# Changing a nanobody against the phage XkdN-like protein

The target is the phage XkdN-like protein, or possibly one domain of it: MQEAFYKENAKAFRERECSIAPRFQRDGKEMLWKIRAISQAENAEIWKKSGEDPKRYESMVLAASVVFPDLKGADLQDSYGVMGAENLLEKMLTAGEFASLQEAVEAVNQ

The starting nanobody, numbered sequentially along its chain: QVQLQESGGGLVQPGGSLRLSCAASGTTSNTYFMGWYRQAPGKERELVASIFFGGSIFYAESVEGRFTISRDNVKNTLYLQMNSLKPEDTAMYYCRDYSTDSWGQGTQVTVSS

Backbone model:
């Protein structure tokens, strides 16, 4: 029935808590990351804002997909000496952790 | 540490089709974000198409509707299906992995009568 497609009758976009970088801990326990799906409208906007640069787009779409930790937080960015959530990810994560984030974002958008 | 090998180029008449392949080997965790570029003689290398994780795809305006990028995760291979080929599509075509900034050696596509 057509009404199944109305926004109010659809399930919300997926969110998942994932192990991305186990070295971030509180009280000896790993802090999980929260990852969300993005809409196609968001995806297109990120592509435009990246200047249609695929490497910048990759970092920007990953950063936009992270709900927790708050990558937009000024104190967090300052602690790594960067400005911008996408730059923060590249500085903050090991290559392996960055790859784990890519996989988690891929999965949540399926 | 990703190694990329393109294949499938050749000589084709205008209106014809070709399918390019890019086999990726080595560290494979970053093969979700890849693209095709091309370089015609005397011109700068230009983006043709990109594919990102979640299936997001971007095309240059000059090829939209004619070219299709796709990926086979089992074979770890990126494809470019090129239909309705025109002489201006003549170029060396390169595969690129964005995460490692790795390039293949290229495969020549020539569209001529």
């Amino acid at each position: 029935m057509q009404e199944a497609f109305y926004k109010e009758n659809a399930k919300a976009f997926r969110e998942r808590e994932c192990s991305i970088a186990p070295r971030f801990q509180r009280d000896g326990k790993e802090m999980l990351w929260k990852i969300r799906a993005i809409s196609q409208a968001e995806n297109a906007e990120i592509w435009k804002k990246s200047g249609e640069d695929p490497k910048r787009y990759e970092s920007m779409v990953l950063a936009a997909s992270v709900v927790f930790p708050d990558l937009k937080g000024a104190d967090l960015q300052d602690s790594y000496g960067v400005m911008g959530a996408e730059n923060l990810l590249e500085k903050m994560l090991t290559a392996g952790e960055f790859a784990s984030l890519q996989e988690a974002v891929e999965a949540v958008n399926q | 540490q990703v190694q990329l090998q393109e294949s499938g180029g050749g000589l084709v008449q205008p209106g014809g089709s070709l399918r390019l392949s890019c086999a990726a080997s080595g560290t494979t965790s970053n093969t979700y974000f890849m693209g095709w570029y091309r370089q015609a003689p005397g011109k700068e290398r230009e983006l043709v198409a990109s594919i990102f994780f979640g299936g997001s795809i971007f095309y240059a305006e000059s090829v939209e509707g004619r070219f299709t990028i796709s990926r086979d995760n089992v074979k770890n291979t990126l494809y470019l299906q090129m239909n309705s080929l025109k002489p201006e599509d003549t170029a060396m075509y390169y595969c690129r992995d964005y995460s490692t900034d790795s390039w293949g050696q290229g495969t020549q596509v020539t569209v001529s009568s």

All structures and outcomes here come from prediction rather than measurement, and real binding may differ.

## Phe53 to Ala

Changing the nanobody's Phe53 to Ala, in the CDR2 loop, puts the mutant behind the starting design in the prediction. A large aromatic side chain shrinks to a methyl group, but neither design is placed reliably on the target, so no particular lost contact can be blamed. The starting design remains the parent, the best so far and the base for the next change.

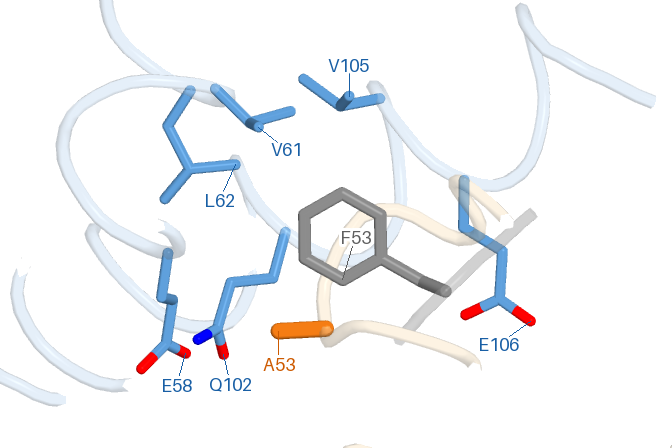
Phe53 to Ala near the target's Glu58, Val61, Leu62 and Val105, with the old side chain in gray, the new one in orange and target residues in blue. In every panel, a dashed line is a polar contact in that particular model; the description keeps to bonds found in a majority of the models.

## Phe33 to Ile

With Phe33 to Ile in CDR1, the mutant comes out behind. The side chain stays hydrophobic while trading a flat ring for a branched shape. The binding position is still uncertain, leaving no dependable contacts to explain the result.

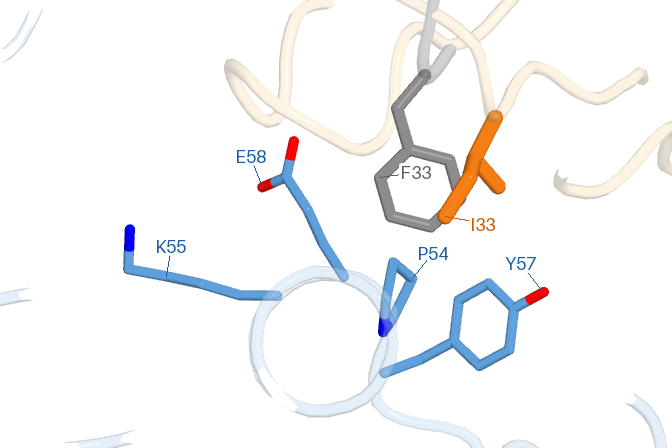
Phe33 to Ile, with the target's Pro54, Lys55, Tyr57 and Glu58.

## Ser50 to Leu

Ser50 to Leu, at the start of CDR2, also trails the parent. Replacing a small polar residue with a bulky, oily one does not help the nanobody find a definite place on the target.

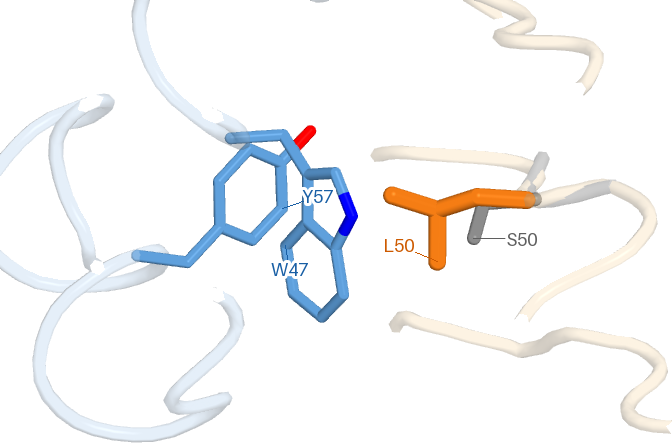
Ser50 to Leu beside the target's Trp47 and Tyr57, with the old binder laid onto the new pose.

## Ser29 to Ala and Phe33 to Ile

Combining Ser29 to Ala with Phe33 to Ile in CDR1 leaves the mutant behind, again without a trustworthy pose. Ile33 already fell short alone, and removing the hydroxyl at position 29 does not rescue it.

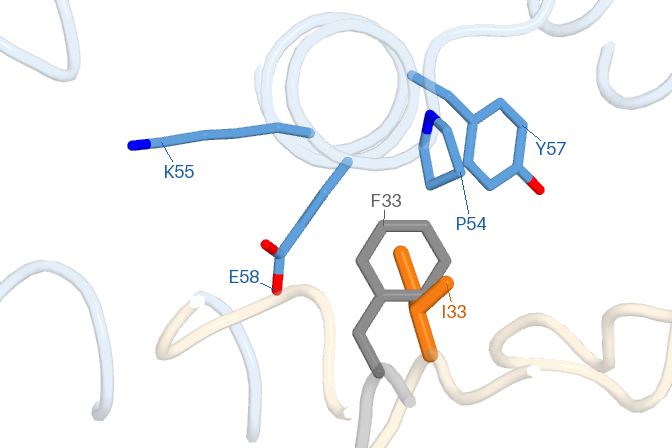
The Phe33 to Ile change of this pair, near the target's Pro54, Tyr57 and Glu58.

## Phe33 to Leu

The prediction places Phe33 to Leu behind the parent, and the pose stays unresolved. Neither Leu nor Ile matches Phe here, which suggests that the ring offers something beyond hydrophobicity.

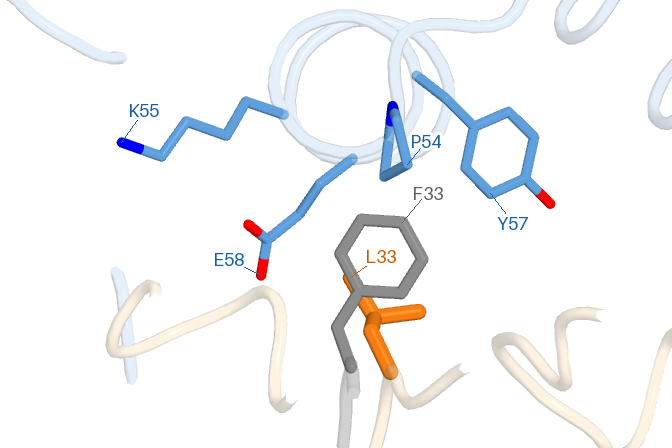
Phe33 to Leu, shown with target residues Pro54, Lys55, Tyr57 and Glu58.

## Ser56 to Gly

Ser56 to Gly in CDR2 comes out ahead. The nanobody now settles into a defined position, with Gly56 just grazing the target's Gln40 and Asn43.

Such light contact is unlikely to be the whole explanation. Glycine has no side chain and can adopt backbone angles that are difficult for other residues, so it may let the loop fit against the target's helix. This mutant becomes the parent.

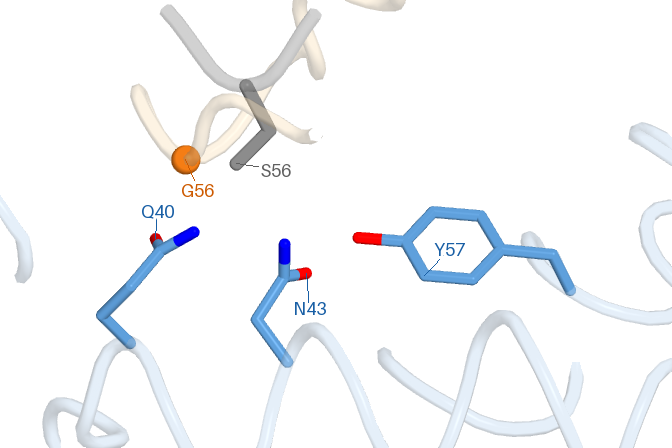
Ser56 to Gly, with the target's Gln40, Asn43 and Tyr57.

## Tyr32 to Asn

Changing Tyr32 to Asn in CDR1 moves the design ahead again. The tyrosine rested against the target's Glu106, whereas the asparagine forms a hydrogen bond with it. A compact amide that can donate a hydrogen bond plausibly suits this acidic residue better than a ring lying against it. The parent now carries Asn32 and Gly56.

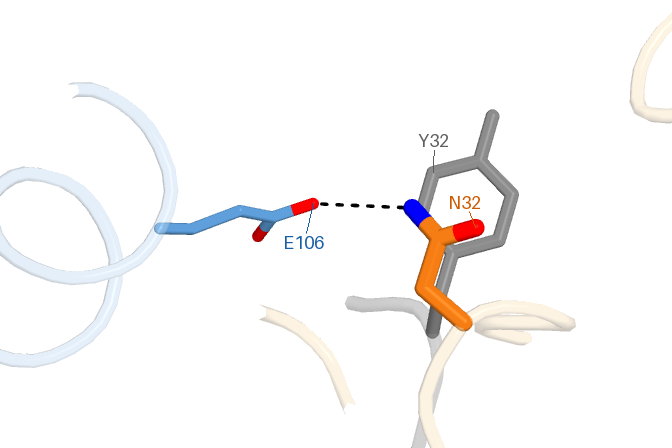
Tyr32 to Asn beside the target's Glu106.

## Gly54 to Glu and Tyr98 to Glu

Gly54 to Glu in CDR2, together with Tyr98 to Glu in CDR3, lands far behind. In the parent, Gly54 brushes the target's Asn109, and Tyr98 lies against the target's Trp47 and Pro54. The mutant has no reliable pose. Glutamate is a poor chemical match for those nonpolar rings, though either change could be responsible.

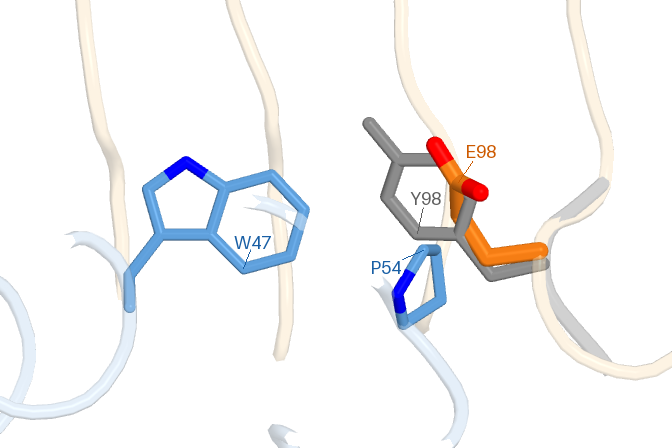
Tyr98 to Glu near the target's Trp47 and Pro54, with the mutant laid onto the parent's pose.

## Phe33 to Ser and Tyr98 to Arg

The mutant with Phe33 to Ser and Tyr98 to Arg falls far behind. The parent's Phe33 covers the target's Pro54 and Tyr57, while Tyr98 meets the same proline and Trp47. With both rings gone, the placement becomes uncertain. A small polar residue and a flexible charged one probably cannot cover this patch as well, but their separate effects are unknown.

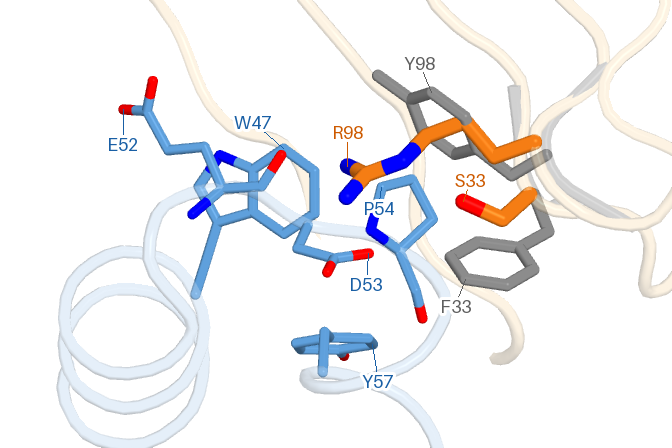
Phe33 to Ser and Tyr98 to Arg around the target's Trp47, Pro54 and Tyr57, with the mutant laid onto the parent's pose.

## Phe52 to Tyr and Phe58 to Leu

Two CDR2 changes, Phe52 to Tyr and Phe58 to Leu, come out far behind. In the parent, Phe52 nestles among the target's Asn43, Trp47 and Tyr57, and Phe58 leans on Trp47 and Lys48. The mutant loses that defined arrangement. An added hydroxyl at 52 might be hard to accommodate, although the loss of the ring at 58 could also matter.

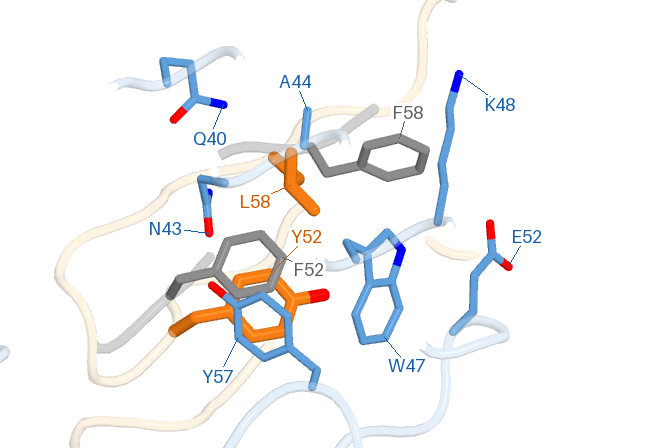
Phe52 to Tyr and Phe58 to Leu, with target residues including Asn43, Trp47, Lys48 and Tyr57.

## Tyr98 to Ile

On its own, Tyr98 to Ile drops far behind the parent. The tyrosine's contacts with the target's Trp47 and Pro54 give way to an uncertain pose. Since even a hydrophobic replacement falls short, the reach and flat face of the ring probably matter, which also fits the mutants carrying Glu or Arg here.

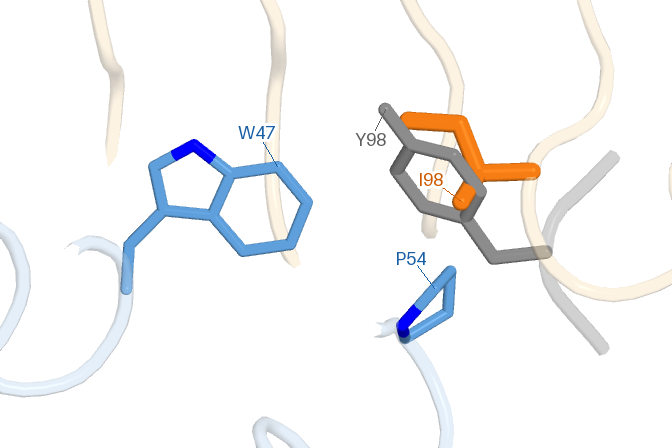
Tyr98 to Ile next to the target's Trp47 and Pro54.

## Asp101 to Glu

Asp101 to Glu in CDR3 finishes about level with the parent. Aspartate makes no consistent contact with the target, and the longer glutamate only just reaches the target's Lys55. The charges are complementary, but the encounter seems too glancing to matter. Asp101 stays.

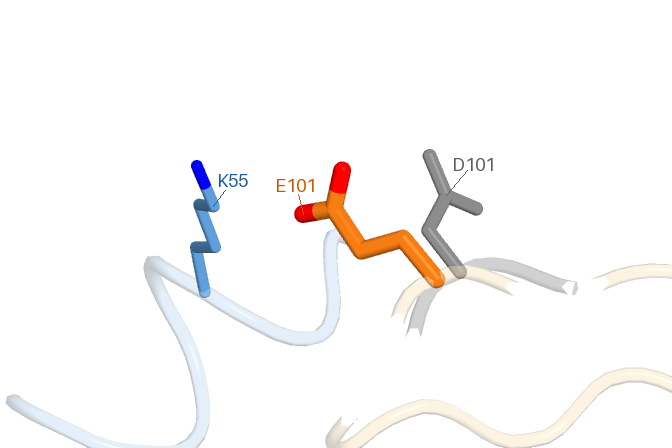
Asp101 to Glu, with the target's Lys55.

## Phe58 to Val

The prediction barely separates Phe58 to Val from the parent. Phenylalanine sits against the target's Trp47 and Lys48, while valine keeps Trp47 and meets Ala44 instead. A smaller hydrophobic residue can evidently serve here, which casts more suspicion on Tyr52 in the earlier pair. With no clear gain, the parent keeps Phe58.

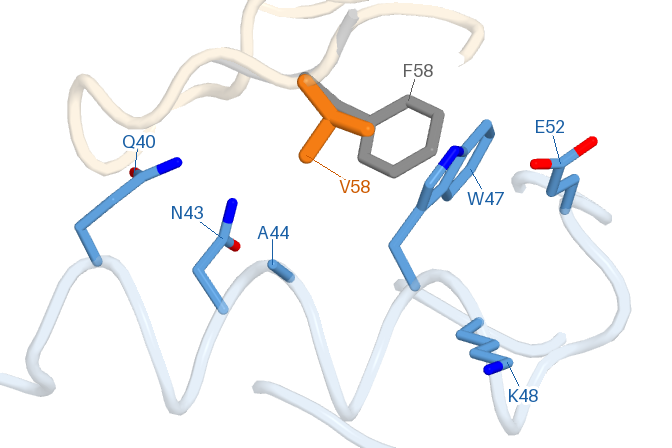
Phe58 to Val among the target's Ala44, Trp47 and Lys48.

## Ser50 to Gly and Arg96 to Val

Pairing Ser50 to Gly in CDR2 with Arg96 to Val in CDR3 sends the mutant far behind. The parent's Ser50 lightly contacts the target's Trp47, and Arg96 lies along the target's Pro54. Both replacements are shorter and may leave gaps, but the mutant's pose is too uncertain to show which matters.

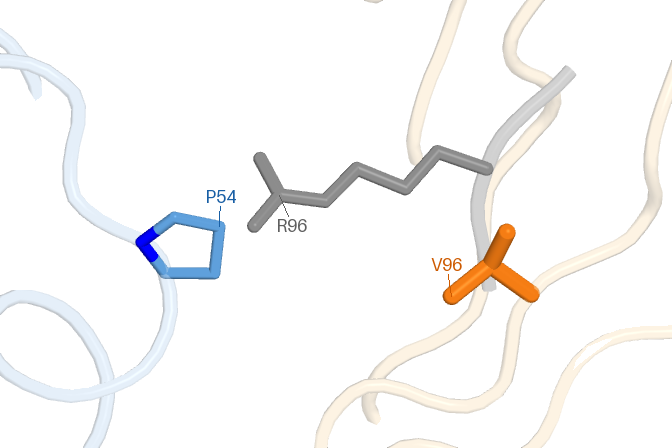
The Arg96 to Val change of this pair, beside the target's Pro54.

## Phe33 to Asp

Phe33 to Asp ends up far behind. The ring that covered the target's Pro54 and Tyr57 becomes a short, charged group, and the nanobody is no longer placed with confidence. Along with the Ile and Leu results, this suggests that the patch favors a broad aromatic surface.

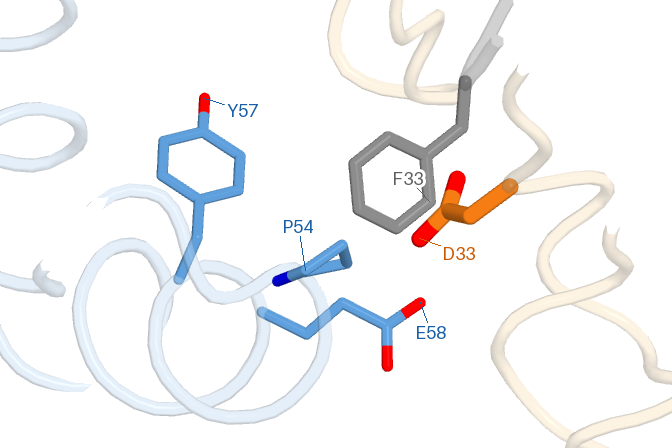
Phe33 to Asp, with the target's Pro54, Tyr57 and Glu58.

## Gly56 to Arg and Phe58 to Tyr

With Gly56 to Arg and Phe58 to Tyr, the mutant comes out far behind. Locally it looks richer. Where glycine only skimmed the target's Gln40 and Asn43, Arg56 presses against Ile38 and Asn43 and hydrogen bonds to Asn43 and Tyr57. Tyr58 retains the target's Trp47 and Lys48, adds Ala44 and hydrogen bonds to Glu52.

Elsewhere, however, the nanobody's Phe53 loses contact with the target's Tyr57 and Val61, and Asn32 loses its bond to Glu106. The new side chains may shift the binder, gaining polar contacts at the expense of more valuable hydrophobic packing.

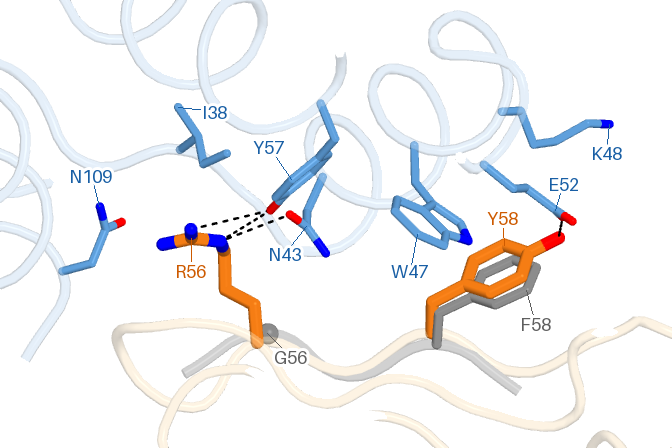
Gly56 to Arg and Phe58 to Tyr, with target residues including Ile38, Asn43, Trp47, Glu52 and Tyr57.

## Asn30 to Asp and Gly54 to Asp

Asn30 to Asp in CDR1 and Gly54 to Asp in CDR2 together fall far behind. The original residues make only faint contact with the target's Glu106 and Asn109, respectively, yet the mutant has no settled pose. Repulsion between the added negative charges and Glu106 is one possible reason.

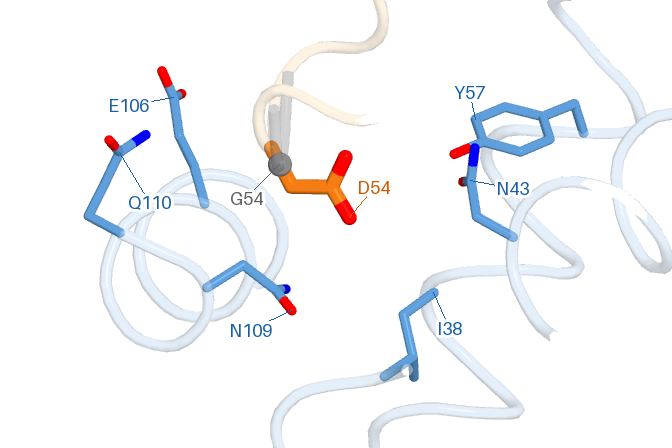
Gly54 to Asp near the target's Ile38, Asn43, Glu106 and Asn109, with the mutant laid onto the parent's pose.

## Phe52 to Tyr and Phe58 to Tyr

Making both Phe52 to Tyr and Phe58 to Tyr leaves the design far behind. Each ring gains only a hydroxyl, but the parent's arrangement around the target's Trp47 is no longer predicted reliably. A hydroxyl buried without a partner is costly, which may be the trouble. Neither change has been tried alone, so the cause stays open.

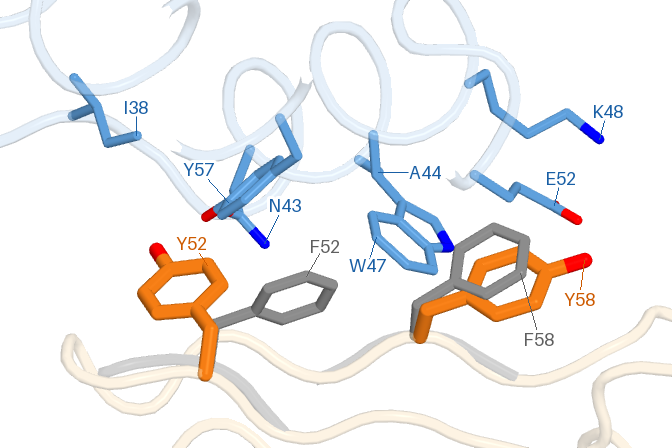
Phe52 to Tyr and Phe58 to Tyr around the target's Asn43, Trp47, Lys48 and Tyr57, with the mutant laid onto the parent's pose.

## Gly54 to Thr and Ile57 to Thr

Gly54 to Thr with Ile57 to Thr, both in CDR2, comes out far ahead. Where Gly54 merely brushed the target's Asn109, Thr54 sits against Ile38 and hydrogen bonds to Asn43. Threonine suits this mixed surface, offering a methyl group and a hydroxyl without the charge of Glu or Asp.

Thr57 keeps the backbone hydrogen bond that Ile57 made to the target's Gln40. The new contacts point toward Thr54, but the pair cannot establish which change earns the gain. Asn32 loses its bond to the target's Glu106, so that bond appears dispensable here. Both threonines are kept.

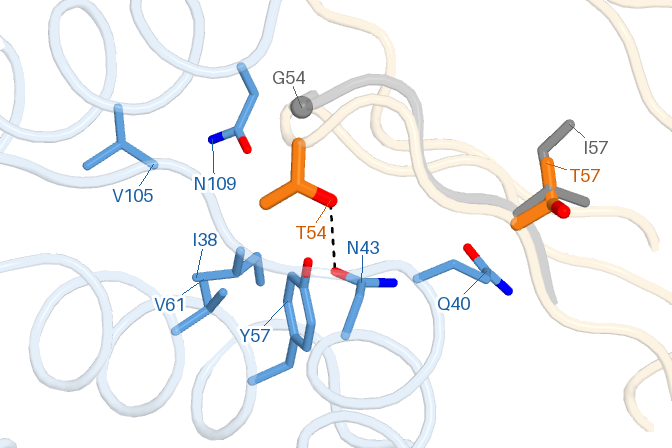
Gly54 to Thr and Ile57 to Thr, with target residues including Ile38, Gln40, Asn43 and Asn109.

## What the target wants from a binder

The best design carries Tyr32 to Asn, Gly54 to Thr, Ser56 to Gly and Ile57 to Thr. It is far ahead of the start in the prediction, with a confidently modelled interface.

Its sequence: QVQLQESGGGLVQPGGSLRLSCAASGTTSNTNFMGWYRQAPGKERELVASIFFTGGTFYAESVEGRFTISRDNVKNTLYLQMNSLKPEDTAMYYCRDYSTDSWGQGTQVTVSS

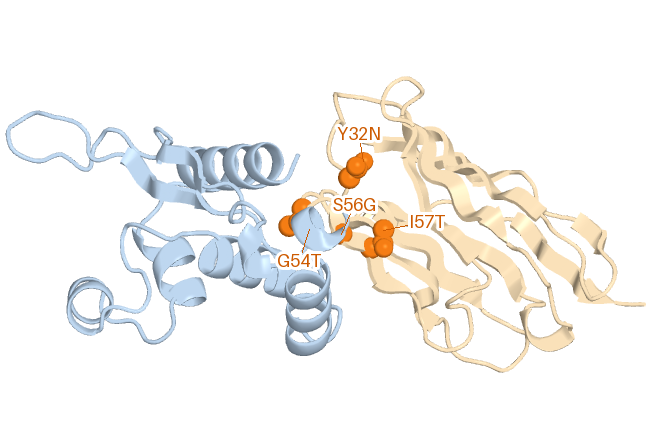
The final complex, with the target in pale blue, the nanobody in pale orange and side chains that differ from the start as orange spheres.

The predictions favor aromatic cover for the target's Trp47, Pro54 and Tyr57, supplied by the nanobody's Phe33, Phe52 and Tyr98. The nanobody's Leu47 and Ser50 also rest against Trp47, and Arg96 against Pro54. Phe53 spans the target's helices from Tyr57, Val61 and Leu62 to Gln102, Val105 and Glu106, a site suited to a large hydrophobic ring. Position 58 is more forgiving, accepting Phe or Val.

Around the target's Ile38, Gln40 and Asn43, the predictions favor a CDR2 of small, uncharged residues: Thr54 for packing and a hydrogen bond, Gly56 with no side chain, and Thr57 bonding through its backbone. Asn is preferred to Tyr at position 32, although its hydrogen bond does not persist.

They argue against giving up the rings at 33, 53 and 98. On the weaker evidence of paired changes, they also discourage Tyr at 52, acidic residues at 54, and new polar contacts that come at the cost of Phe53's packing.